Designing a minibinder against a bacterial DUF3224 protein

The target is a bacterial DUF3224 domain-containing protein.

Target sequence: MHASGTFDVKLAPQPPAPGTEPAGLGRLSIDKRFHGDLEATSLGEMLSAGTEVPGSAGYVAIERVTGTLHGREGSFVLMHYGLMERGTPGLRVSVVPDSGTGALEGIRGELTILIEQGRHEYGFEYELP

Starting binder: MKEKFFKIALEEAKARGYKPMIGIPPIVYWLQGLDLETEEEIKEYIEEEIEEYEEAMEKAKKQ

Folding the sequences together gives this model.
Amino acid sequence: MHASGTFDVKLAPQPPAPGTEPAGLGRLSIDKRFHGDLEATSLGEMLSAGTEVPGSAGYVAIERVTGTLHGREGSFVLMHYGLMERGTPGLRVSVVPDSGTGALEGIRGELTILIEQGRHEYGFEYELP
Amino acid sequence: MKEKFFKIALEEAKARGYKPMIGIPPIVYWLQGLDLETEEEIKEYIEEEIEEYEEAMEKAKKQ
């Protein structure tokens, strides 16, 4: 099954875990609103790292999405693995196994993100039992 | 496409005493969908993000 739409995102800086400050990593909260085939909100956390090379960085994130997917109400968790190499992004965003609740129990899937001219678009390839 | 942005952002953050965009790496800027066109806009954005970061750190110290 394929779902698509747009989203709004706020990434807000947070203090890192106590004692980890010397590592020089970033921690951010995630707050998203999804529109389109997925009508939902999400809350989550991101850990990030920059480098001395412009455009080279990485992040991991995890977020719980709560709302309605093609008329099915429930929640699920997305896990992000993201790298950028000198300005070229590469992401993998996957449903955490067995994280689905309600009408979304048993959901599996992969989410893609496209960002162009300030627009955030998603594609979501998913399966239900 | 945004190579100039990443270079300017890194240089500005370093000029303000931040090592490689702590908390504000290039992939985070991309994920927020920023469409900043001029060097001045980029520098202003970095200044605002650093202020927000510093406010968050100060707030955490008082908890």
């Amino acid at each position: 099954m394929h779902a698509s739409g747009t989203f709004d995102v706020k990434l807000a800086p947070q203090p890192p875990a106590p004692g980890t400050e010397p590592a020089g990593l970033g921690r951010l909260s995630i707050d998203k609103r999804f529109h389109g085939d997925l009508e939902a909100t999400s809350l989550g956390e991101m850990l990030s790292a920059g480098t001395e090379v412009p455009g080279s960085a990485g992040y991991v994130a995890i977020e719980r999405v709560t709302g309605t997917l093609h008329g099915r109400e429930g929640s699920f968790v997305l896990m992000h693995y993201g790298l950028m190499e000198r300005g070229t992004p590469g992401l993998r965003v996957s449903v955490v196994p067995d994280s689905g609740t309600g009408a979304l129990e048993g959901i599996r899937g992969e989410l893609t993100i496209l960002i162009e001219q300030g627009r955030h678009e998603y594609g979501f390839e998913y399966e239900l039992p | 496409m945004k190579e100039k942005f990443f270079k300017i952002a890194l240089e500005e953050a370093k000029a303000r005493g931040y090592k490689p965009m702590i908390g504000i790496p290039p992939i985070v800027y991309w994920l927020q969908g920023l469409d900043l066109e001029t060097e001045e806009e980029i520098k202003e954005y970095i200044e605002e993000e650093i202020e927000e970061y510093e406010e968050a750190m100060e707030k955490a110290k008082k908890q």

All structures and binding effects here are computed, not measured, and may be mistaken.

What happens with Ile27Ala + Ala56Arg? Ile27, in the binder's second helix, rests against the target's Ala57, Tyr59, Gly82, Leu83 and Met84; Ala56, in the third, grazes target Pro13 and Pro15.

Result: The calculation disfavors the pair and cannot place it reliably. Alanine may leave a hydrophobic patch unfilled, or arginine may crowd the prolines. The starting design remains the reference, our running best.

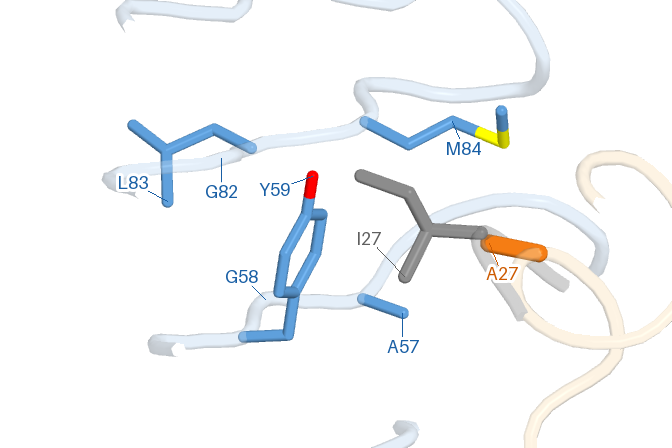
Ile27Ala near target Ala57, Tyr59 and Met84, with the old side chain gray, the new one orange and target residues blue. The close-ups each come from a single predicted structure, whose polar contacts are dashed; a bond that most other predictions lack is treated as absent in the text.

How about Leu10Arg + Gly23Lys + Gln32Trp? First-helix Leu10 touches target Glu52 and Pro54. In the second helix, Gly23 skims target Gly26 and Ser48, while Gln32 meets Leu11 and hydrogen-bonds through its backbone to His120.

Result: Disfavored, with no dependable binding arrangement. Each new side chain is larger, so crowding is plausible.

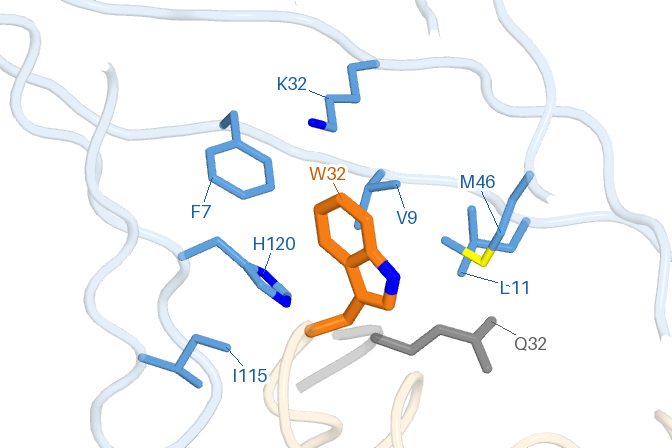
Gln32Trp near target Val9, Leu11 and His120.

What does Lys14Leu + Pro20Ile + Gly33Pro do? First-helix Lys14 forms a salt bridge with target Glu52, second-helix Pro20 touches target Thr51 and Glu52, and the backbone of loop residue Gly33 bonds to target His120.

Result: The calculation strongly disfavors this and leaves the placement uncertain. Leucine cannot form a salt bridge, and proline lacks glycine's flexibility and amide hydrogen; either could matter.

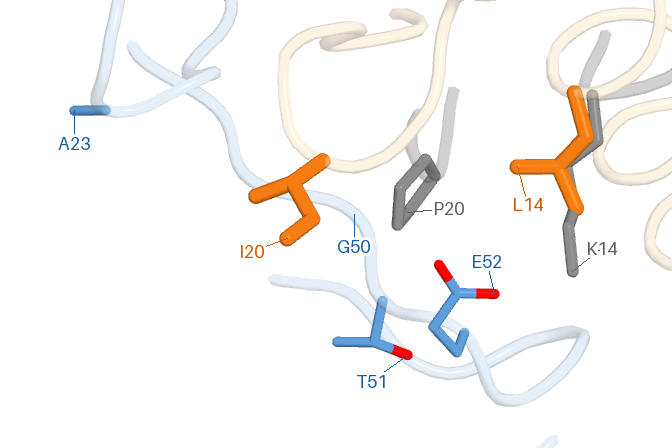
Pro20Ile and Lys14Leu, laid onto the earlier design's pose, near target Thr51 and Glu52.

And Leu10Glu + Leu31Phe + Ala56Ser? Leu10 and Ala56 sit as before; second-helix Leu31 touches target Tyr59 and makes a backbone hydrogen bond to His120.

Result: This too is disfavored, without a trustworthy model of the complex. Glutamate may repel the target's Glu52, or phenylalanine may fit poorly.

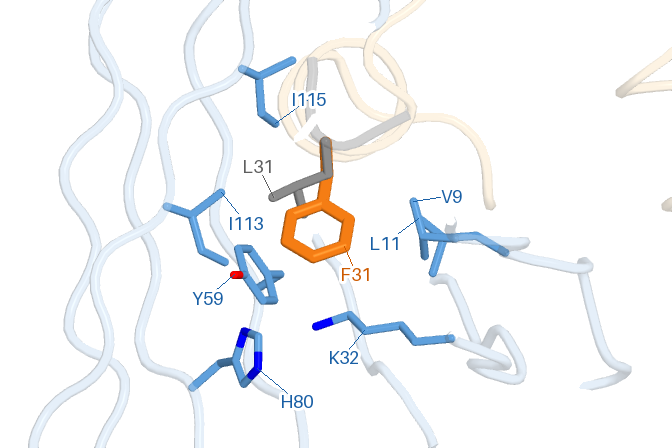
Leu31Phe near target Leu11, Tyr59 and Ile115.

Does Lys19Arg + Ala60Tyr change anything? Second-helix Lys19 has no lasting target contact, and third-helix Ala60 touches target Pro15.

Result: The calculation is indifferent, so the reference stays. Arg19 only brushes target Pro22, and Tyr60 gains no partner beyond Pro15.

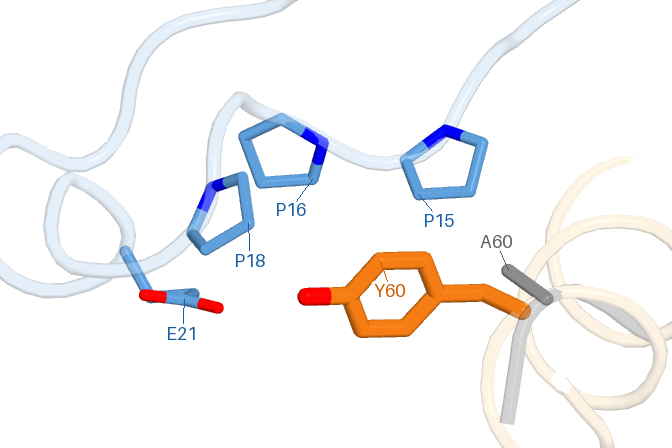
Ala60Tyr near target Pro15, Pro16 and Glu21.

What of Val28Thr + Leu31Val, both in the second helix? Val28 touches target Leu28, and Leu31 meets target Tyr59 and His120.

Result: Neither favored nor disfavored, and not kept. Both new residues reach target Leu11, and Val31 retains leucine's partners. Binder Pro20 loses target Thr51 and Glu52, so gains and losses may cancel.

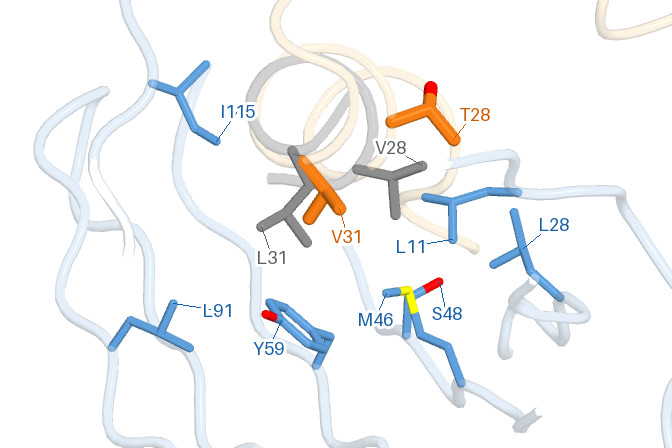
Leu31Val and Val28Thr near target Leu11, Leu28 and Tyr59.

How does the first helix take Phe6Met + Leu10Asn? Phe6 lies against target Pro54, Gly55, Met84 and Gly87, and Leu10 shares Pro54.

Result: The pair is disfavored, and its position is unresolved. Trading a flat ring and a leucine for flexible and polar side chains probably loosens this nonpolar contact.

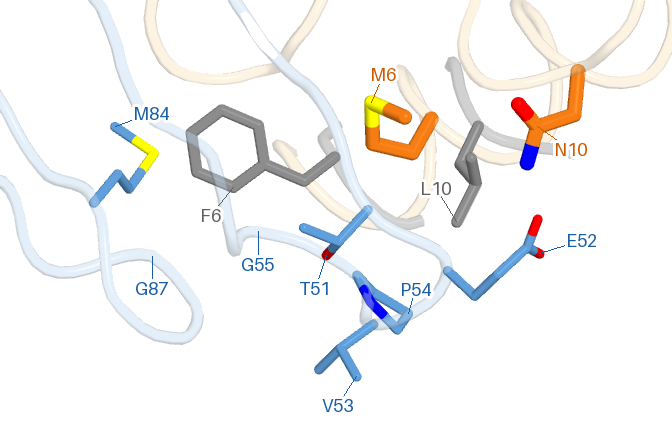
Phe6Met and Leu10Asn near target Glu52, Pro54 and Met84.

What about Glu49Met alone? This third-helix glutamate has no persistent contact with the target.

Result: The calculation favors it, and it becomes the reference. Met49 reaches target Pro13, whose ring plausibly suits a nonpolar neighbor. The binder also shifts, bringing its Ile22 onto target Gly50 and Thr51, so the benefit may be partly indirect.

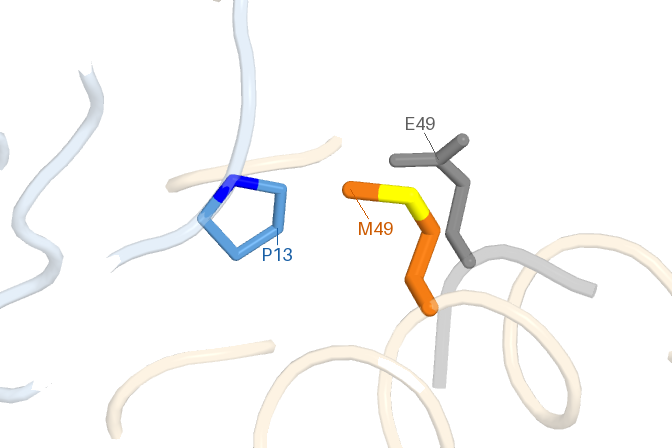
Glu49Met beside target Pro13.

What follows from Lys19Arg + Ala56Val? Lys19 now grazes target Gly24, and Ala56 touches target Pro15.

Result: Strongly favored by the calculation, both mutations join the reference. Arg19 hydrogen-bonds to the backbone of target Pro22 and leans on Gly24, while Val56 spans target Pro13, Gln14 and Pro15. Binder Lys2 gains a bond to target Gly87, though Met49 loses Pro13. Arginine's reach and valine's added nonpolar surface may both help; neither is tested alone.

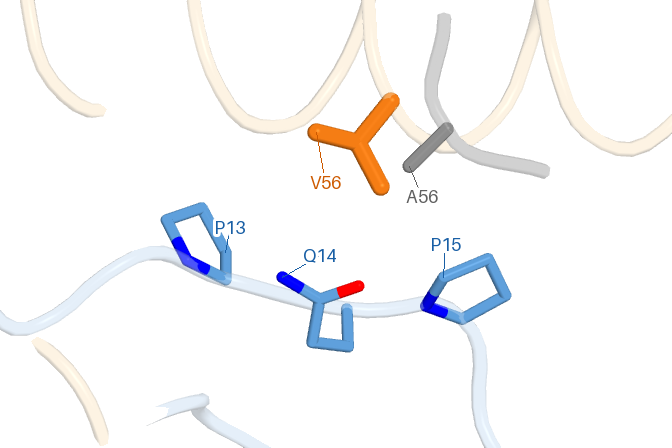
Ala56Val beside target Pro13, Gln14 and Pro15.

Where does Pro20Gly + Ile27Leu lead? Pro20 now touches target Gly24 and Leu25; Ile27 touches target Met46, Ala57 and Tyr59.

Result: The calculation has no preference, and the reference stands. Gly20 makes only faint contact, while Leu27 keeps Ala57 and Tyr59 and exchanges Met46 for Ser48 and Met84. A similarly sized hydrophobic residue apparently serves here.

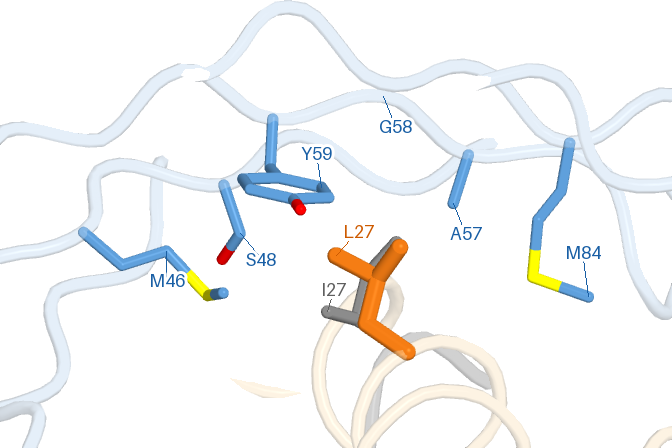
Ile27Leu near target Met46, Ala57, Tyr59 and Met84.

How does Lys2Arg + Leu31Ile fare? First-helix Lys2 bonds to the backbone of target Gly87. Leu31 now touches target Leu11, Met46 and Tyr59 and still bonds to His120.

Result: Despite their chemical modesty, the mutations are strongly disfavored. Arg2 keeps its bond, but Ile31 loses Met46 and His120, and binder Arg19 and Gly33 lose bonds to target Pro22 and Gly118. These missing hydrogen bonds may explain the cost.

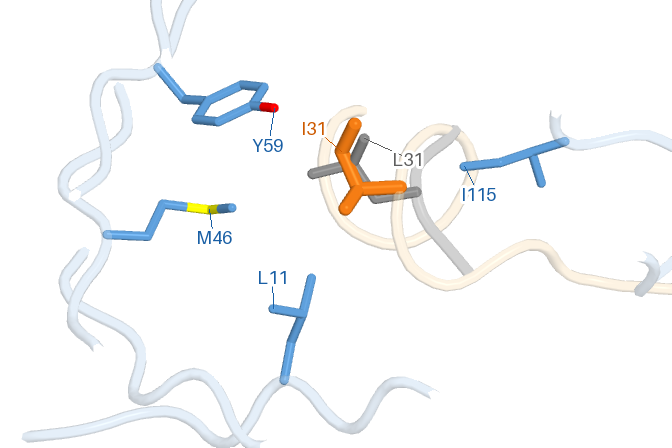
Leu31Ile near target Leu11, Met46 and Tyr59.

What happens with Val28Ser + Leu31Val + Ala60Tyr? Val28 lightly touches target Leu11 and Leu28, Leu31 sits as just described, and Ala60 meets target Pro15.

Result: The calculation strongly disfavors the set. Ser28 only skims Leu11, Val31 loses Met46 and Tyr59, and Tyr60 stays on Pro15. Binder Lys2 and Arg19 lose their hydrogen bonds. Shrinking two neighboring side chains may unsettle the helix's fit.

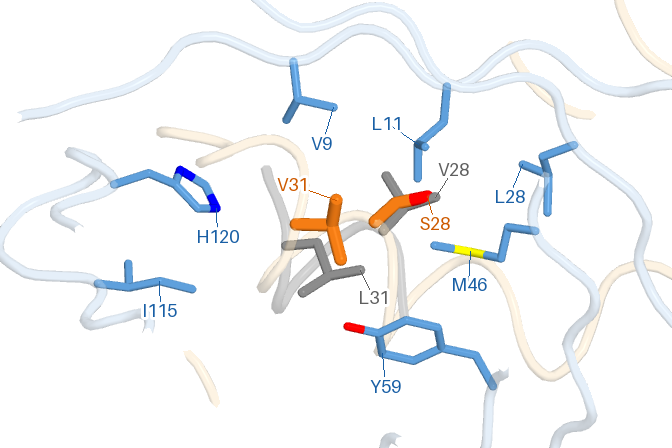
Leu31Val and Val28Ser near target Leu11, Met46 and Tyr59.

And Leu10Asn + Leu31Val + Ala60Tyr? Leu10 still lies against target Glu52 and Pro54, and the other two start as before.

Result: Again strongly disfavored. Yet Asn10 bonds to the backbone of target Thr51 and Glu52, Val31 keeps all of leucine's partners, and Tyr60 adds target Pro16 and a bond to Glu21. The contacts explain little, though losing the nonpolar contact with Pro54 may be costly.

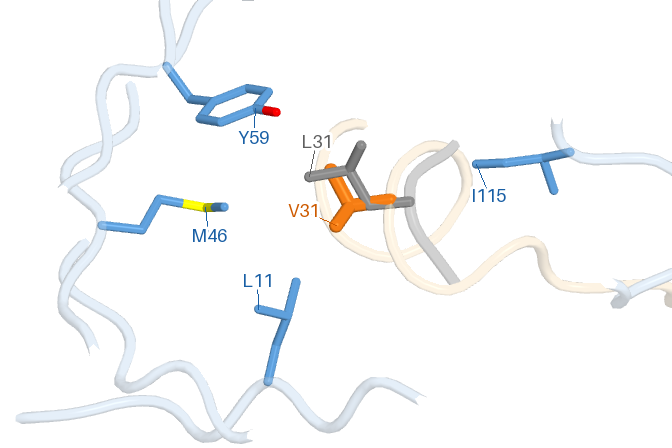
Leu31Val near target Leu11, Met46 and Tyr59.

What does Arg19Phe + Trp30Leu do? Arg19 holds target Pro22 and Gly24; second-helix Trp30 covers target Tyr59, Gly82, Met84, Pro89, Gly90 and Leu91.

Result: This pair is heavily disfavored by the calculation. Phe19 cannot make arginine's hydrogen bond, and Leu30 retains only Met84, Pro89 and Leu91, probably too small to replace the broad ring.

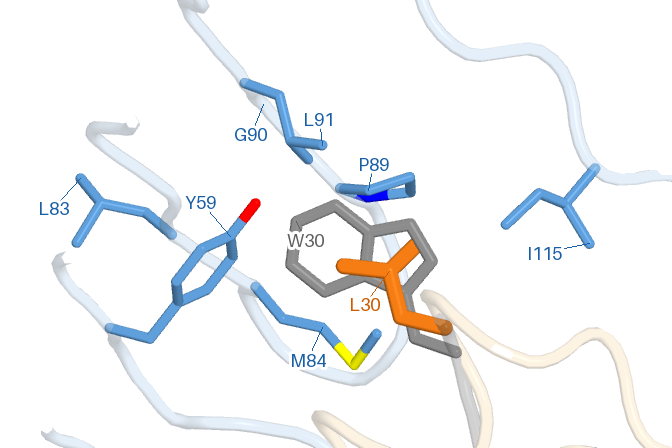
Trp30Leu near target Tyr59, Met84, Pro89 and Leu91.

How about Arg19Met + Val28Glu + Glu52Asn? Arg19 bonds to target Pro22, Val28 grazes target Leu11 and Leu28, and the binder's own third-helix Glu52 touches target Pro13.

Result: Strongly disfavored. Met19 moves to the target's Glu52, Glu28 brushes Leu11, and Asn52 has no stable contact. The lost Pro22 bond and a charge beside leucine are plausible causes.

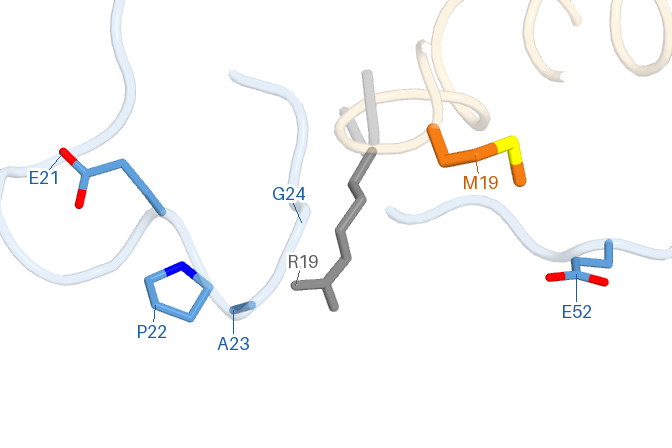
Arg19Met near target Pro22, Gly24 and Glu52.

What comes of Leu31Val + Gln32Leu + Ala60Tyr? Leu31 meets target Leu11, Met46, Tyr59 and His120; Gln32 now touches target Val9 and Leu11; Ala60 meets target Pro15.

Result: The calculation favors the set, making it the reference. Val31 gives up only Met46, Leu32 keeps glutamine's partners, and Tyr60 adds Pro16 and a hydrogen bond to Glu21. Val31 and Tyr60 also appear together in disfavored trials, hinting that leucine suits the nonpolar Val9 and Leu11, but no trial isolates it.

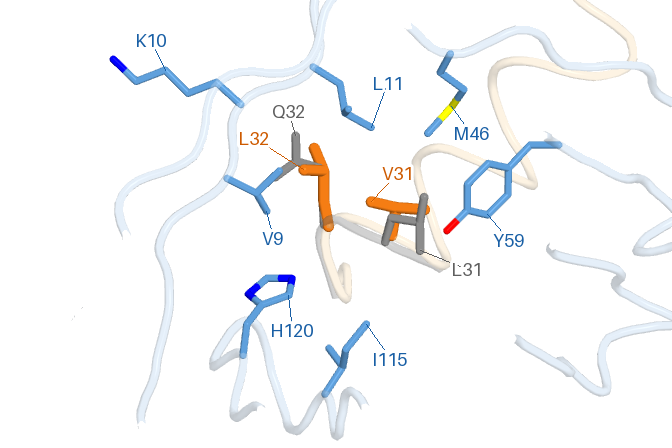
Leu31Val and Gln32Leu near target Val9, Leu11, Tyr59 and His120.

This design is the overall best, strongly favored over the start and with a confidently predicted interface. It carries Lys19Arg + Leu31Val + Gln32Leu + Glu49Met + Ala56Val + Ala60Tyr.

Final binder: MKEKFFKIALEEAKARGYRPMIGIPPIVYWVLGLDLETEEEIKEYIEEMIEEYEEVMEKYKKQ

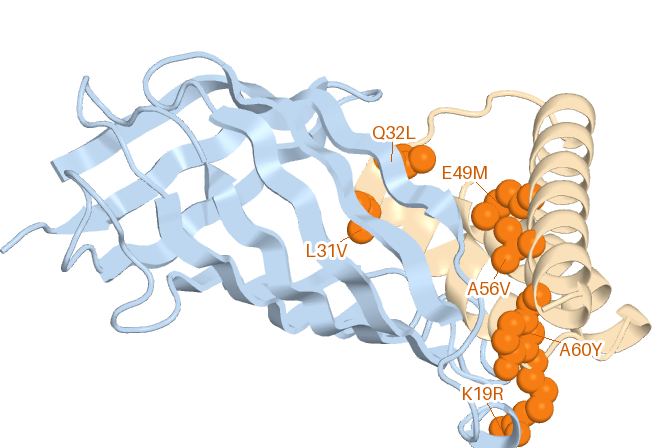
The final complex, with the target pale blue, the binder pale orange and changed side chains as orange spheres.

So what does this target want? The predictions favor a hydrophobic second helix: isoleucine or leucine at binder position 27 and tryptophan at 30 around target Tyr59, with Val31 and Leu32 against target Leu11. They favor keeping binder Phe6 and Leu10 on target Pro54, and placing Val56 and Tyr60 along the target's Pro13 to Pro16, with methionine at binder position 49. Polar anchors appear to complete the fit: binder Lys2 to target Gly87, Lys14 to Glu52, Arg19 to Pro22, and the backbones of Val31 and Gly33 to His120 and Gly118.

The predictions argue against polar replacements for binder Leu10, much smaller side chains at 27 or 30, serine or glutamate at 28, isoleucine or phenylalanine at 31, nonpolar residues at 19, and proline at 33. Because these mutations come in combinations, each individual preference remains an inference.